# Mutating an antibody against Cu-Zn superoxide dismutase

The target is the Cu-Zn superoxide dismutase of Protopolystoma xenopodis, possibly just one domain of it. The site consists mainly of loops, with short stretches of helix and strand. Both the structures and the binding outcomes here are computed predictions, not measurements.

Target sequence: MVISFFGIGNARTLNATCVLISSDRQTPTGVIRIIHDPTSSCKFSLNGSVTGLSEGNHGFHIHNYGDLSQGCFSAGDHYNPLSLDHGALNDENKHLGDLGNIRADNRGVAIVQICDTQLSLSGEFSVLGRTIVVHKDPDDLGRGAESSKTTGNSGARLACCIIGTGTLRSSSSRTSTMSYLFFVYFFLGINQIRMYLC

Starting antibody Fv: VH: EVQLQQSGAELVRPGSSVKISCKGSGYTFTGNSMNWVKQRPGQGLEWIGQITTGAGFTNYNGKFKGKATLTADKSSSTAYMQLSSLTSEDSAVYFCASRSNGDDDYNEFWGQGTSVTVSS VL: DIVLTQSPASLTVSLGQRATISCRASESVIIDIFDDLHWYQQKPGQPPKLLIYRASNLDSGIPARFSGSGSRTDFTLTINPVEADDVATYYCQQSKDYPYTFGGGTKLEIK

Backbone model:
């Protein structure tokens, strides 16, 4: 009885967006769309792309603070409200903010398609107002010791974004309904990549 | 005290291969990256590549793709670089180098260098 | 690739004087808020030794007469006062983008 009450009042889809920008407004850049739907099998999804990355794996994490006063550095450590060790996306023992690696192809484009069952845009573990960071180096997924269990040795923070409340859109099924912001950033991202890719 | 101990000098023939070792001690080997650097006699420094010693991810300077292969053995805390199809241009001193912690990409610790001489 | 141009290629100074070594990058070496430009000292027959990291931070155990300055594309290593132990070749290195690159080196000599 008590459990069923949560389904009545709180079964709403929530949206967030995160516009990845480097501190110098260069590359990498990207747009991450977040959908939180407690009734879905993938309760928390992150979808989008990041451009301007070197080919290969890049650590991808939610960091604790939405504080960009000192660039991505002031975002602090990985979001870790349960005080666990760093791990891979699907590990039981991991930071809640641990999202593994995103992989850039030879054009410098990483497609982000991540599904998590513990993250939320509401309640105690909400990630709203926290920061997504894309890193220079691969996350070692906690396979080592020491800093492998804290940072995953992912190196420098290339770009970051504060997770903000998003507008509701069904842009995935219609090209004409692509959001103005997504279209603008997509064009700017492509132009910037063409300028800096050798 | 952090130490990177490299294998000894190599005198090898053209067309052969050589494998250089770099054993780390005094720090957590699997929590860092190992970099490799080439220096030909009387010349400057050239970055070859790096390997994350915990997960084995590698990144190579394009000039050395196909020439150098980086590996690491966690159980012995040893990184390796294999150079293949050796020519006189590969005659150099080769250094391994590691950063002081897992977050930074500057090299605080350096091996003593391994001299490779390729001669007929 | 990011090209680092050091000047001068060699430098001769008197003991007790100031030595100034320049490193110019072909593009900005900033990641986030940090300049990923580092300075190394190398004496003959020895491996490089880290002096300065992230443009201006003195590594542990390095004398305060070494200092680094600059940002983005233009960087300077200053040795003041120069001592006999400073005879070496000095290299800058960037870690902003792969492949990492070094400057061509500056050989410091004492009159």
């Amino acid at each position: 009885m008590v459990i069923s009450f949560f389904g009545i009042g709180n079964a709403r889809t929530l949206n967030a967006t995160c516009v990845l920008i480097s501190s110098d407004r260069q590359t990498p850049t990207g747009v991450i769309r977040i959908i939180h739907d407690p009734t879905s099998s993938c309760k928390f999804s992150l979808n989008g792309s990041v451009t301007g990355l070197s080919e290969g794996n890049h650590g991808f994490h939610i960091h604790n603070y939405g504080d960009l006063s000192q660039g991505c550095f002031s975002a602090g450590d990985h979001y870790n409200p349960l005080s666990l060790d760093h791990g891979a996306l699907n590990d039981e023992n991991k930071h809640l903010g641990d999202l593994g690696n995103i992989r850039a192809d030879n054009r410098g484009v990483a497609i982000v398609q991540i599904c998590d069952t513990q993250l939320s845009l509401s309640g105690e573990f909400s990630v709203l107002g926290r920061t997504i960071v894309v890193h220079k180096d691969p996350d070692d997924l906690g396979r080592g010791a020491e800093s492998s269990k804290t940072t995953g040795n992912s190196g420098a923070r290339l770009a970051c974004c504060i997770i903000g409340t998003g507008t509701l859109r069904s842009s995935s099924s219609r090209t004409s309904t692509m959001s103005y912001l997504f279209f603008v950033y997509f064009f700017l991202g492509i132009n910037q990549i063409r300028m800096y890719l050798c | 005290e952090v130490q990177l101990q490299q294998s000894g000098a190599e005198l090898v023939r053209p067309g052969s291969s050589v494998k250089i070792s770099c054993k780390g001690s005094g720090y957590t080997f699997t929590g860092n990256s190992m970099n490799w650097v080439k220096q030909r006699p009387g010349q400057g420094l050239e970055w070859i590549g790096q390997i994350t010693t915990g997960a084995g991810f590698t990144n190579y300077n394009g000039k050395f793709k196909g020439k150098a292969t980086l590996t690491a053995d966690k159980s012995s805390s040893t990184a390796y670089m294999q150079l293949s199809s050796l020519t006189s241009e590969d005659s150099a001193v080769y250094f391994c180098a590691s950063r002081s912690n897992g977050d930074d990409d500057y090299n605080e610790f350096w091996g003593q260098g391994t001299s490779v001489t390729v001669s007929s | 690739d990011i090209v680092l141009t050091q000047s001068p290629a060699s430098l001769t100074v008197s003991l007790g004087q100031r030595a100034t070594i320049s490193c110019r990058a072909s593009e900005s070496v900033i990641i986030d808020i940090f300049d990923d430009l580092h300075w190394y000292q190398q004496k003959p027959g020895q491996p490089p030794k880290l002096l300065i990291y992230r443009a201006s931070n003195l590594d542990s155990g390095i004398p305060a007469r070494f200092s680094g300055s600059g940002s983005r594309t233009d960087f300077t290593l200053t040795i003041n006062p120069v001592e006999a132990d400073d005879v070496a070749t000095y290299y800058c290195q960037q870690s902003k983008d792969y492949p990492y690159t070094f400057g061509g080196g500056t050989k410091l000599e004492i009159k």

Numbering is sequential along each chain. H: and L: mark the antibody's heavy and light chains, and unprefixed residues belong to the target. Initially, the heavy chain lies mostly along D137 to N153, while the light chain meets S23, Q70 to F73, and the region around K136. Each design is built on the baseline, the best design so far.

## 1. H:T52

We mutate T to W at position 52 in CDR-H2, where threonine has no lasting target contact. The design is more likely to bind, by the model, and becomes the baseline. H:W52 packs against D137 and P138, and H:D103 gains a hydrogen bond to the G155 backbone. The broad indole ring probably covers surface that threonine cannot reach.

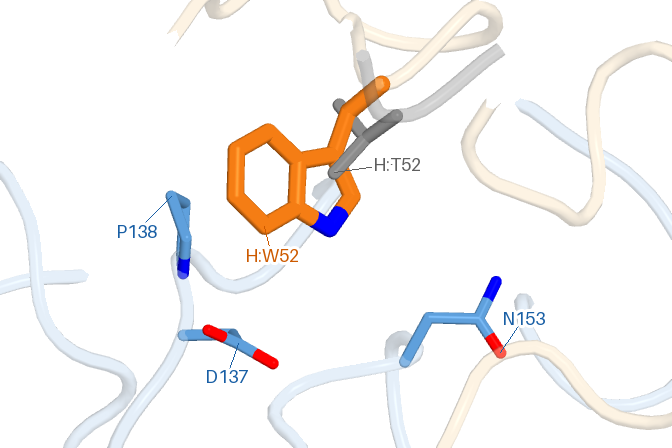
T to W at H:52 beside D137, P138 and N153, with the old side chain gray, the new orange and target residues blue. Throughout, dashed lines are the polar contacts of just the one model drawn; the description keeps to bonds found in a majority of the models.

## 2. H:G54 and H:D103

This design combines G to A at position 54 with D to E at position 103. The glycine grazes R143, while the aspartate contacts T151 and N153 to G155. The pair is superior by the score and is carried forward.

H:A54 packs against R143. H:E103 rests on G155 and R157, shares a backbone hydrogen bond with A156, and forms a salt bridge with R157. CDR-H1 also gains hydrogen bonds. The added methyl and the longer acid could each help, but their contributions cannot be separated.

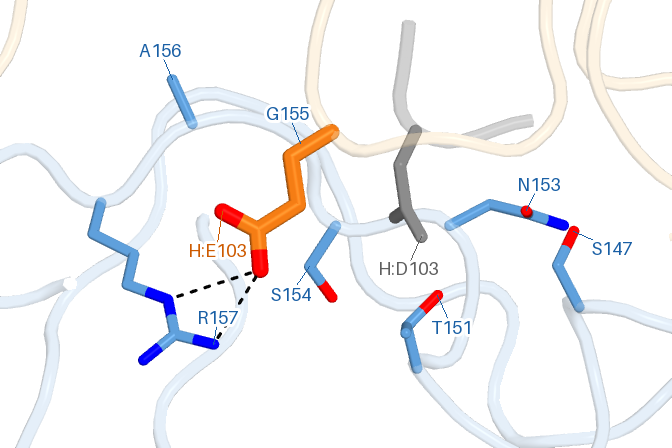
D to E at H:103, with S147, T151 and N153 to R157.

## 3. H:A55

Alanine packs against D140 before the mutation of A to N at position 55. By the model, binding becomes much less likely. H:N55 only brushes D139 and D140, and H:T30 loses its backbone hydrogen bond with A145. A polar amide may be a poor substitute for compact nonpolar packing.

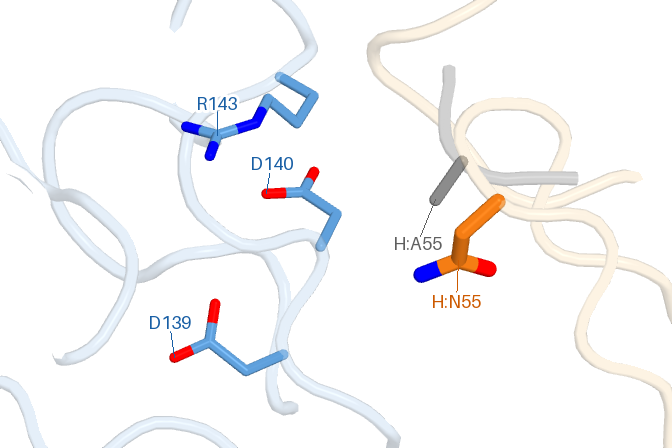
A to N at H:55, near D139, D140 and R143.

## 4. L:D32

Next comes D to Q at position 32 in CDR-L1. The aspartate packs against G71 and C72 and hydrogen-bonds to S23 and the backbones of C72 and F73. The design is far inferior by the score. The antibody adopts a different pose, with L:Q32 near T17, I162 and L168. A short carboxylate suits backbone NH groups, and the longer, neutral glutamine probably cannot reproduce that anchor.

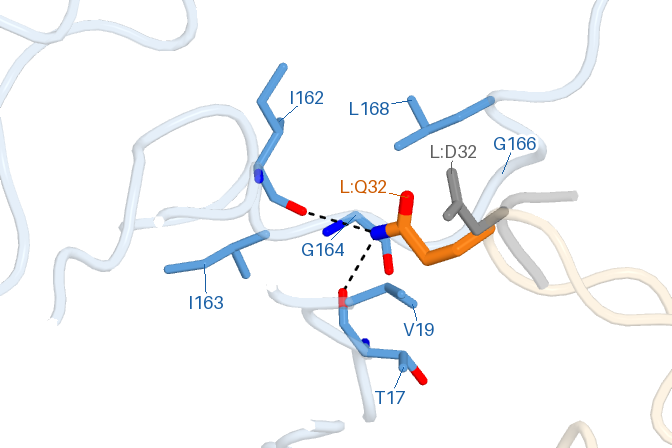
D to Q at L:32 near T17, I162 and L168, with the baseline antibody overlaid on this design's pose.

## 5. L:D32

The mutation D to V at position 32 replaces the same aspartate, hydrogen-bonded to S23, C72 and F73. This design is much less likely to bind, by the model, which finds no reliable placement for it. Valine's side chain cannot accept hydrogen bonds, again suggesting that the carboxylate anchors this loop.

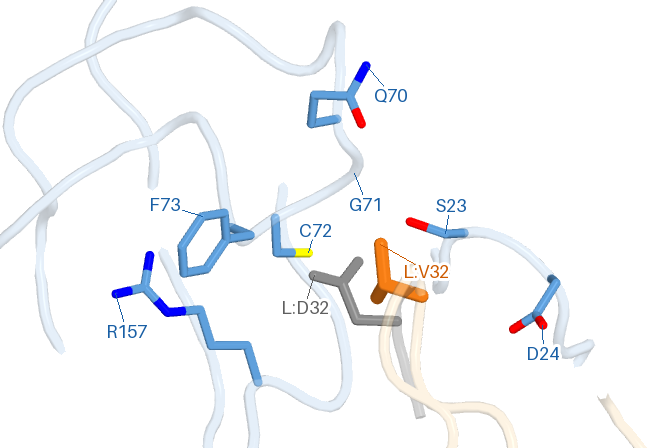
V replacing D at L:32, overlaid on the baseline pose near S23 and Q70 to F73.

## 6. H:N101

In CDR-H3, asparagine lightly touches E146, S147 and N153, and we mutate N to L at position 101. The result is far inferior by the score, with no dependable pose. Leucine may be unsuited to these polar surroundings.

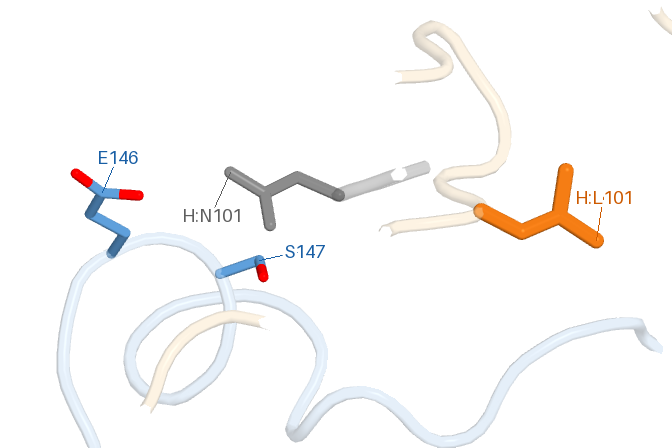
N to L at H:101, overlaid on the baseline pose beside E146 and S147.

## 7. L:D97

Here D to Y at position 97 replaces a CDR-L3 residue that skims R25. The model makes binding far less likely. L:Y97 barely reaches T27, and although L:K96 gains a salt bridge with D24, CDR-H1 loses hydrogen bonds to A145, S147 and N153. The bulky ring may shift the whole antibody slightly.

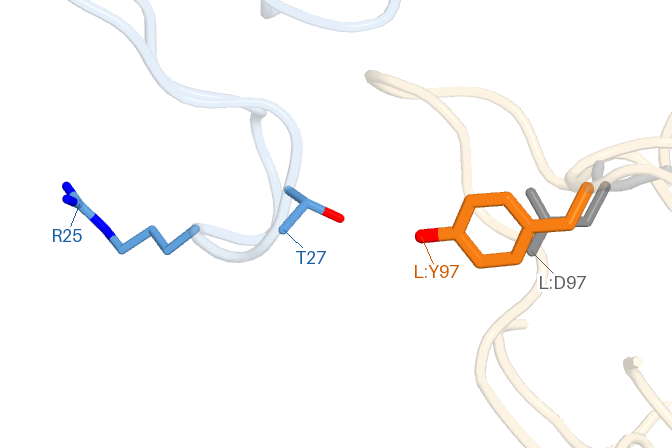
D to Y at L:97, with R25 and T27.

## 8. H:E103 and L:S95

We pair E to G at position 103 with S to T at position 95. The glutamate contacts G155 to R157, including the salt bridge, while the serine grazes K136. Together they are far inferior by the score, and the pose becomes uncertain. Losing the salt bridge is a plausible cause, but the threonine could also contribute.

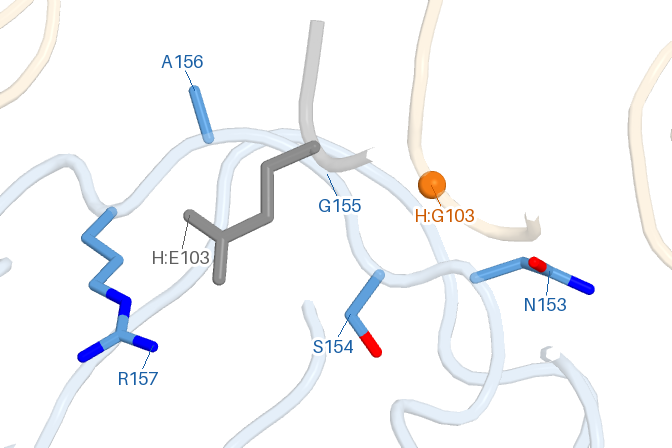
E to G at H:103, overlaid on the baseline pose near N153 to R157.

## 9. H:N101

The asparagine bordering E146, S147 and N153 now undergoes N to W at position 101. By the model, this design is much less likely to bind. No convincing pose emerges, perhaps because the ring is too large and nonpolar for the spot.

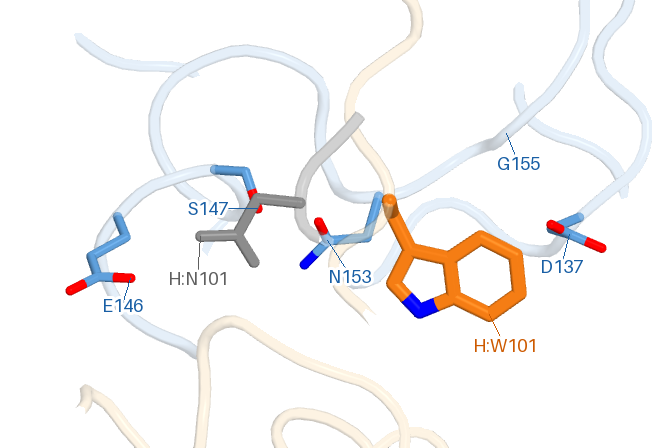
N to W at H:101, overlaid on the baseline pose near D137, E146, S147 and N153.

## 10. H:G31 and H:N101

This design joins G to N at position 31 with N to R at position 101. The glycine's backbone hydrogen-bonds to S147 and N153, and the asparagine lightly touches both, plus E146. The combination is far inferior by the score and cannot be placed confidently. Both side chains grow beside the same loop, so crowding is possible, but this design cannot show which is responsible.

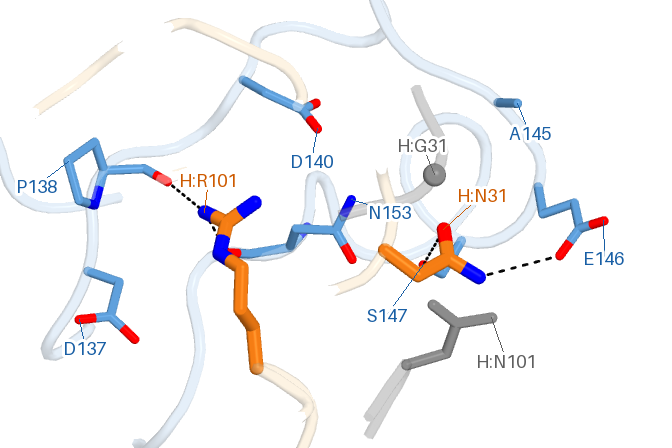
G to N at H:31 and N to R at H:101, with D137, E146, S147 and N153.

## 11. H:N101

With N to I at position 101, a branched hydrocarbon replaces the amide near E146, S147 and N153. Binding is much less likely, by the model, and the pose is unresolved. Taken together, the substitutions suggest that this position needs a small polar residue, despite its sparse contacts.

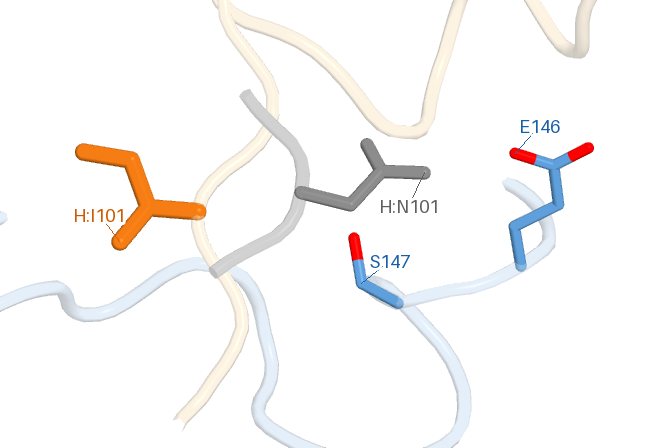
N to I at H:101, overlaid on the baseline pose beside E146 and S147.

## 12. H:N32

The mutation N to Y at position 32 replaces a CDR-H1 residue that packs against and hydrogen-bonds to N153. The design proves far inferior by the score. H:Y32 packs against E146 instead, and new contacts appear at N57 and S54. However, H:G31 loses its hydrogen bonds and H:A55 leaves D140, suggesting that the ring displaces a close-fitting loop.

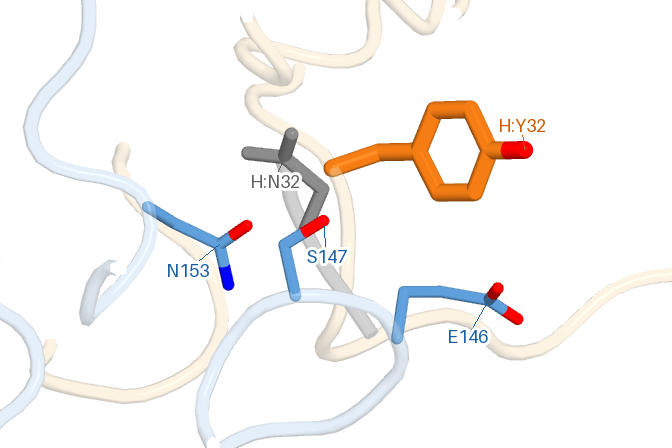
N to Y at H:32, with E146, S147 and N153.

## 13. L:I31

We mutate I to H at position 31, where isoleucine packs against K136, A156 and L158. The model rates binding as far less likely. Histidine touches the same residues, and H:N101 even gains a hydrogen bond to S147, so the contacts do not explain the drop. A polar ring may simply suit this largely nonpolar patch less well.

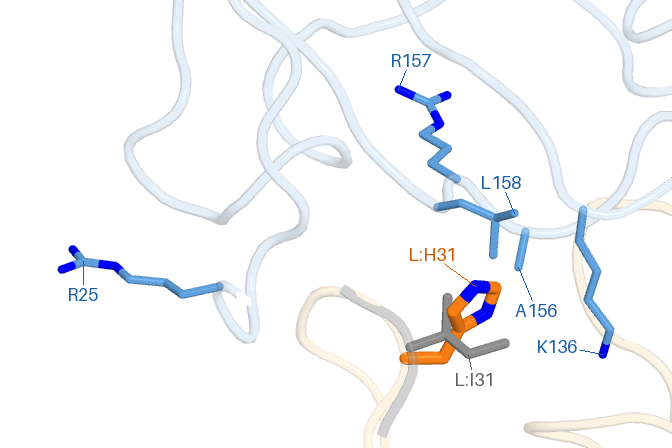
I to H at L:31, with K136, A156 and L158.

## 14. H:A55

The alanine resting on D140 undergoes A to V at position 55. This design is about level by the score, so the baseline stays. H:V55 packs against D140 and R143, and CDR-H3 gains backbone-directed hydrogen bonds, but H:E103 and L:Y100 lose packing. The position appears to tolerate a slightly larger nonpolar group.

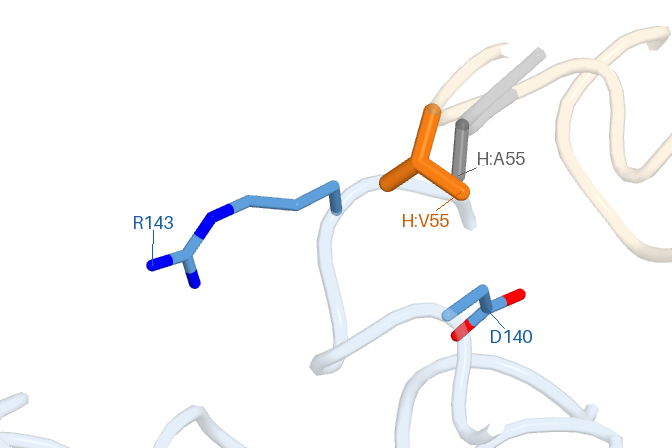
A to V at H:55, beside D140 and R143.

## 15. L:Y100

In CDR-L3, Y to K at position 100 replaces a tyrosine that packs against and hydrogen-bonds to K136. The design is more likely to bind, by the model, and is the new baseline. L:K100 has no persistent target contact. H:T30 gains contacts with G144 and A145, and H:A54 with D140, while H:E103 loses its backbone bond with A156. The benefit seems indirect, perhaps from the heavy chain settling differently.

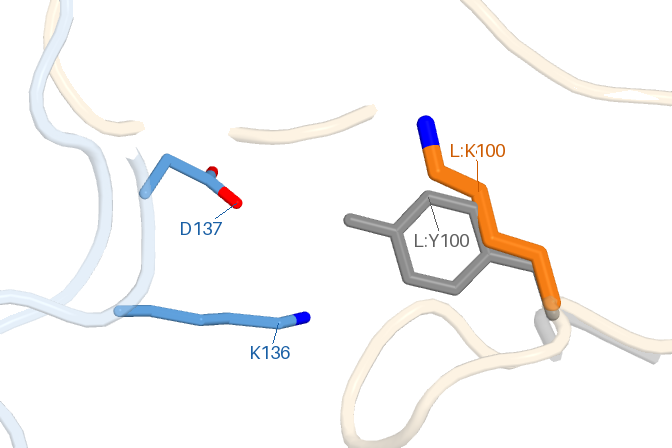
Y to K at L:100, near K136 and D137.

## 16. H:D105

The mutation D to N at position 105 neutralizes an aspartate lying near the like-charged D137. The outcome is inferior by the score. H:N105 hydrogen-bonds to D137, but H:T30 loses its packing against G144 and H:N101 its hydrogen bond to E146. The acid may help organize nearby residues, outweighing the apparent repulsion.

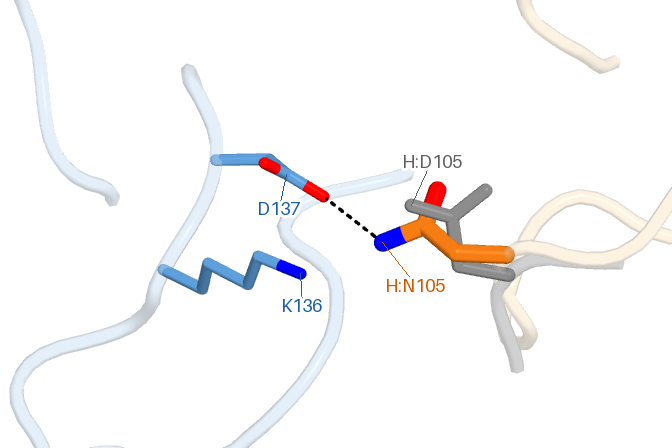
D to N at H:105, with K136 and D137.

## 17. H:G31

Now G to N at position 31 is made alone, replacing the glycine whose backbone bonds to S147 and N153. By the model, binding is about equally likely, and the baseline stays. H:N31 hydrogen-bonds to E146 and S147, while H:N101 loses its bond to E146, possibly an even trade. This points toward the arginine as the problem in design 10, although the baseline has since changed.

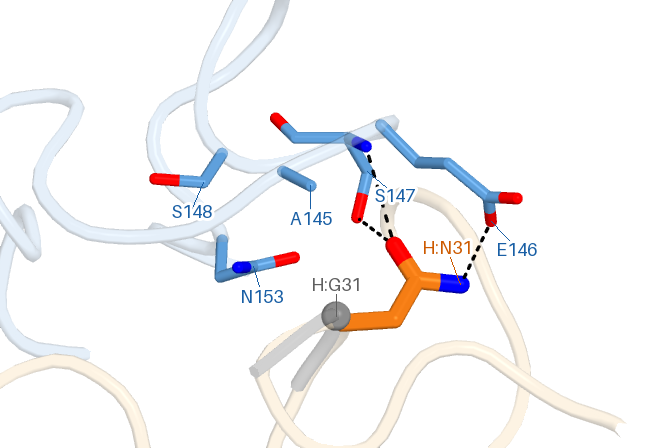
G to N at H:31, with A145 to S148 and N153.

## The final design and what the target wants

Design 15 is the best overall, carrying H:W52, H:A54, H:E103 and L:K100. It is far more likely to bind than the starting antibody, by the model, and its interface is confidently predicted.

Final sequence: VH: EVQLQQSGAELVRPGSSVKISCKGSGYTFTGNSMNWVKQRPGQGLEWIGQIWTAAGFTNYNGKFKGKATLTADKSSSTAYMQLSSLTSEDSAVYFCASRSNGEDDYNEFWGQGTSVTVSS VL: DIVLTQSPASLTVSLGQRATISCRASESVIIDIFDDLHWYQQKPGQPPKLLIYRASNLDSGIPARFSGSGSRTDFTLTINPVEADDVATYYCQQSKDYPKTFGGGTKLEIK

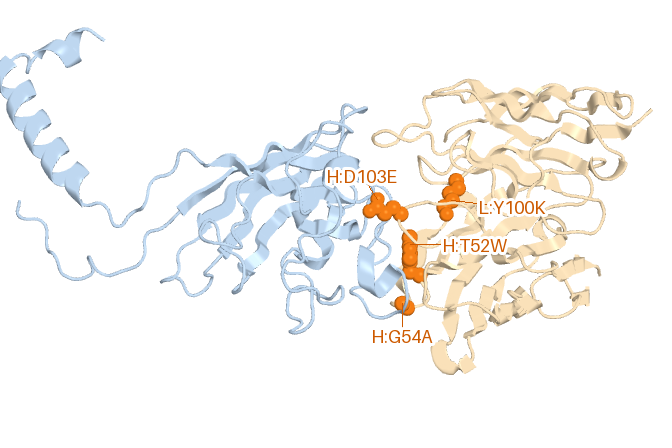
The final complex, with the target pale blue, the antibody pale orange and side chains that differ from the start as orange spheres.

On the light chain, the predictions favor aspartate at L:32 for S23 and the C72 and F73 backbones, and nonpolar isoleucine at L:31 beside K136 and A156. They prefer aspartate to tyrosine at L:97, and lysine to tyrosine at L:100.

On the heavy chain, they favor a broad aromatic at H:52 over D137 and P138, and alanine or valine at H:55 against D140. H:A54 beside R143 and H:E103 reaching R157 are supported as a pair. Asparagines at H:32 and H:101 suit the polar surface around N153 and E146, and H:31 accepts glycine or asparagine. H:R99 retains its salt bridge with D137, though it is never varied.

The predictions argue against bulky or hydrophobic replacements at H:101, a large ring at H:32, an amide at H:55, and removing the charge at L:32 or H:105.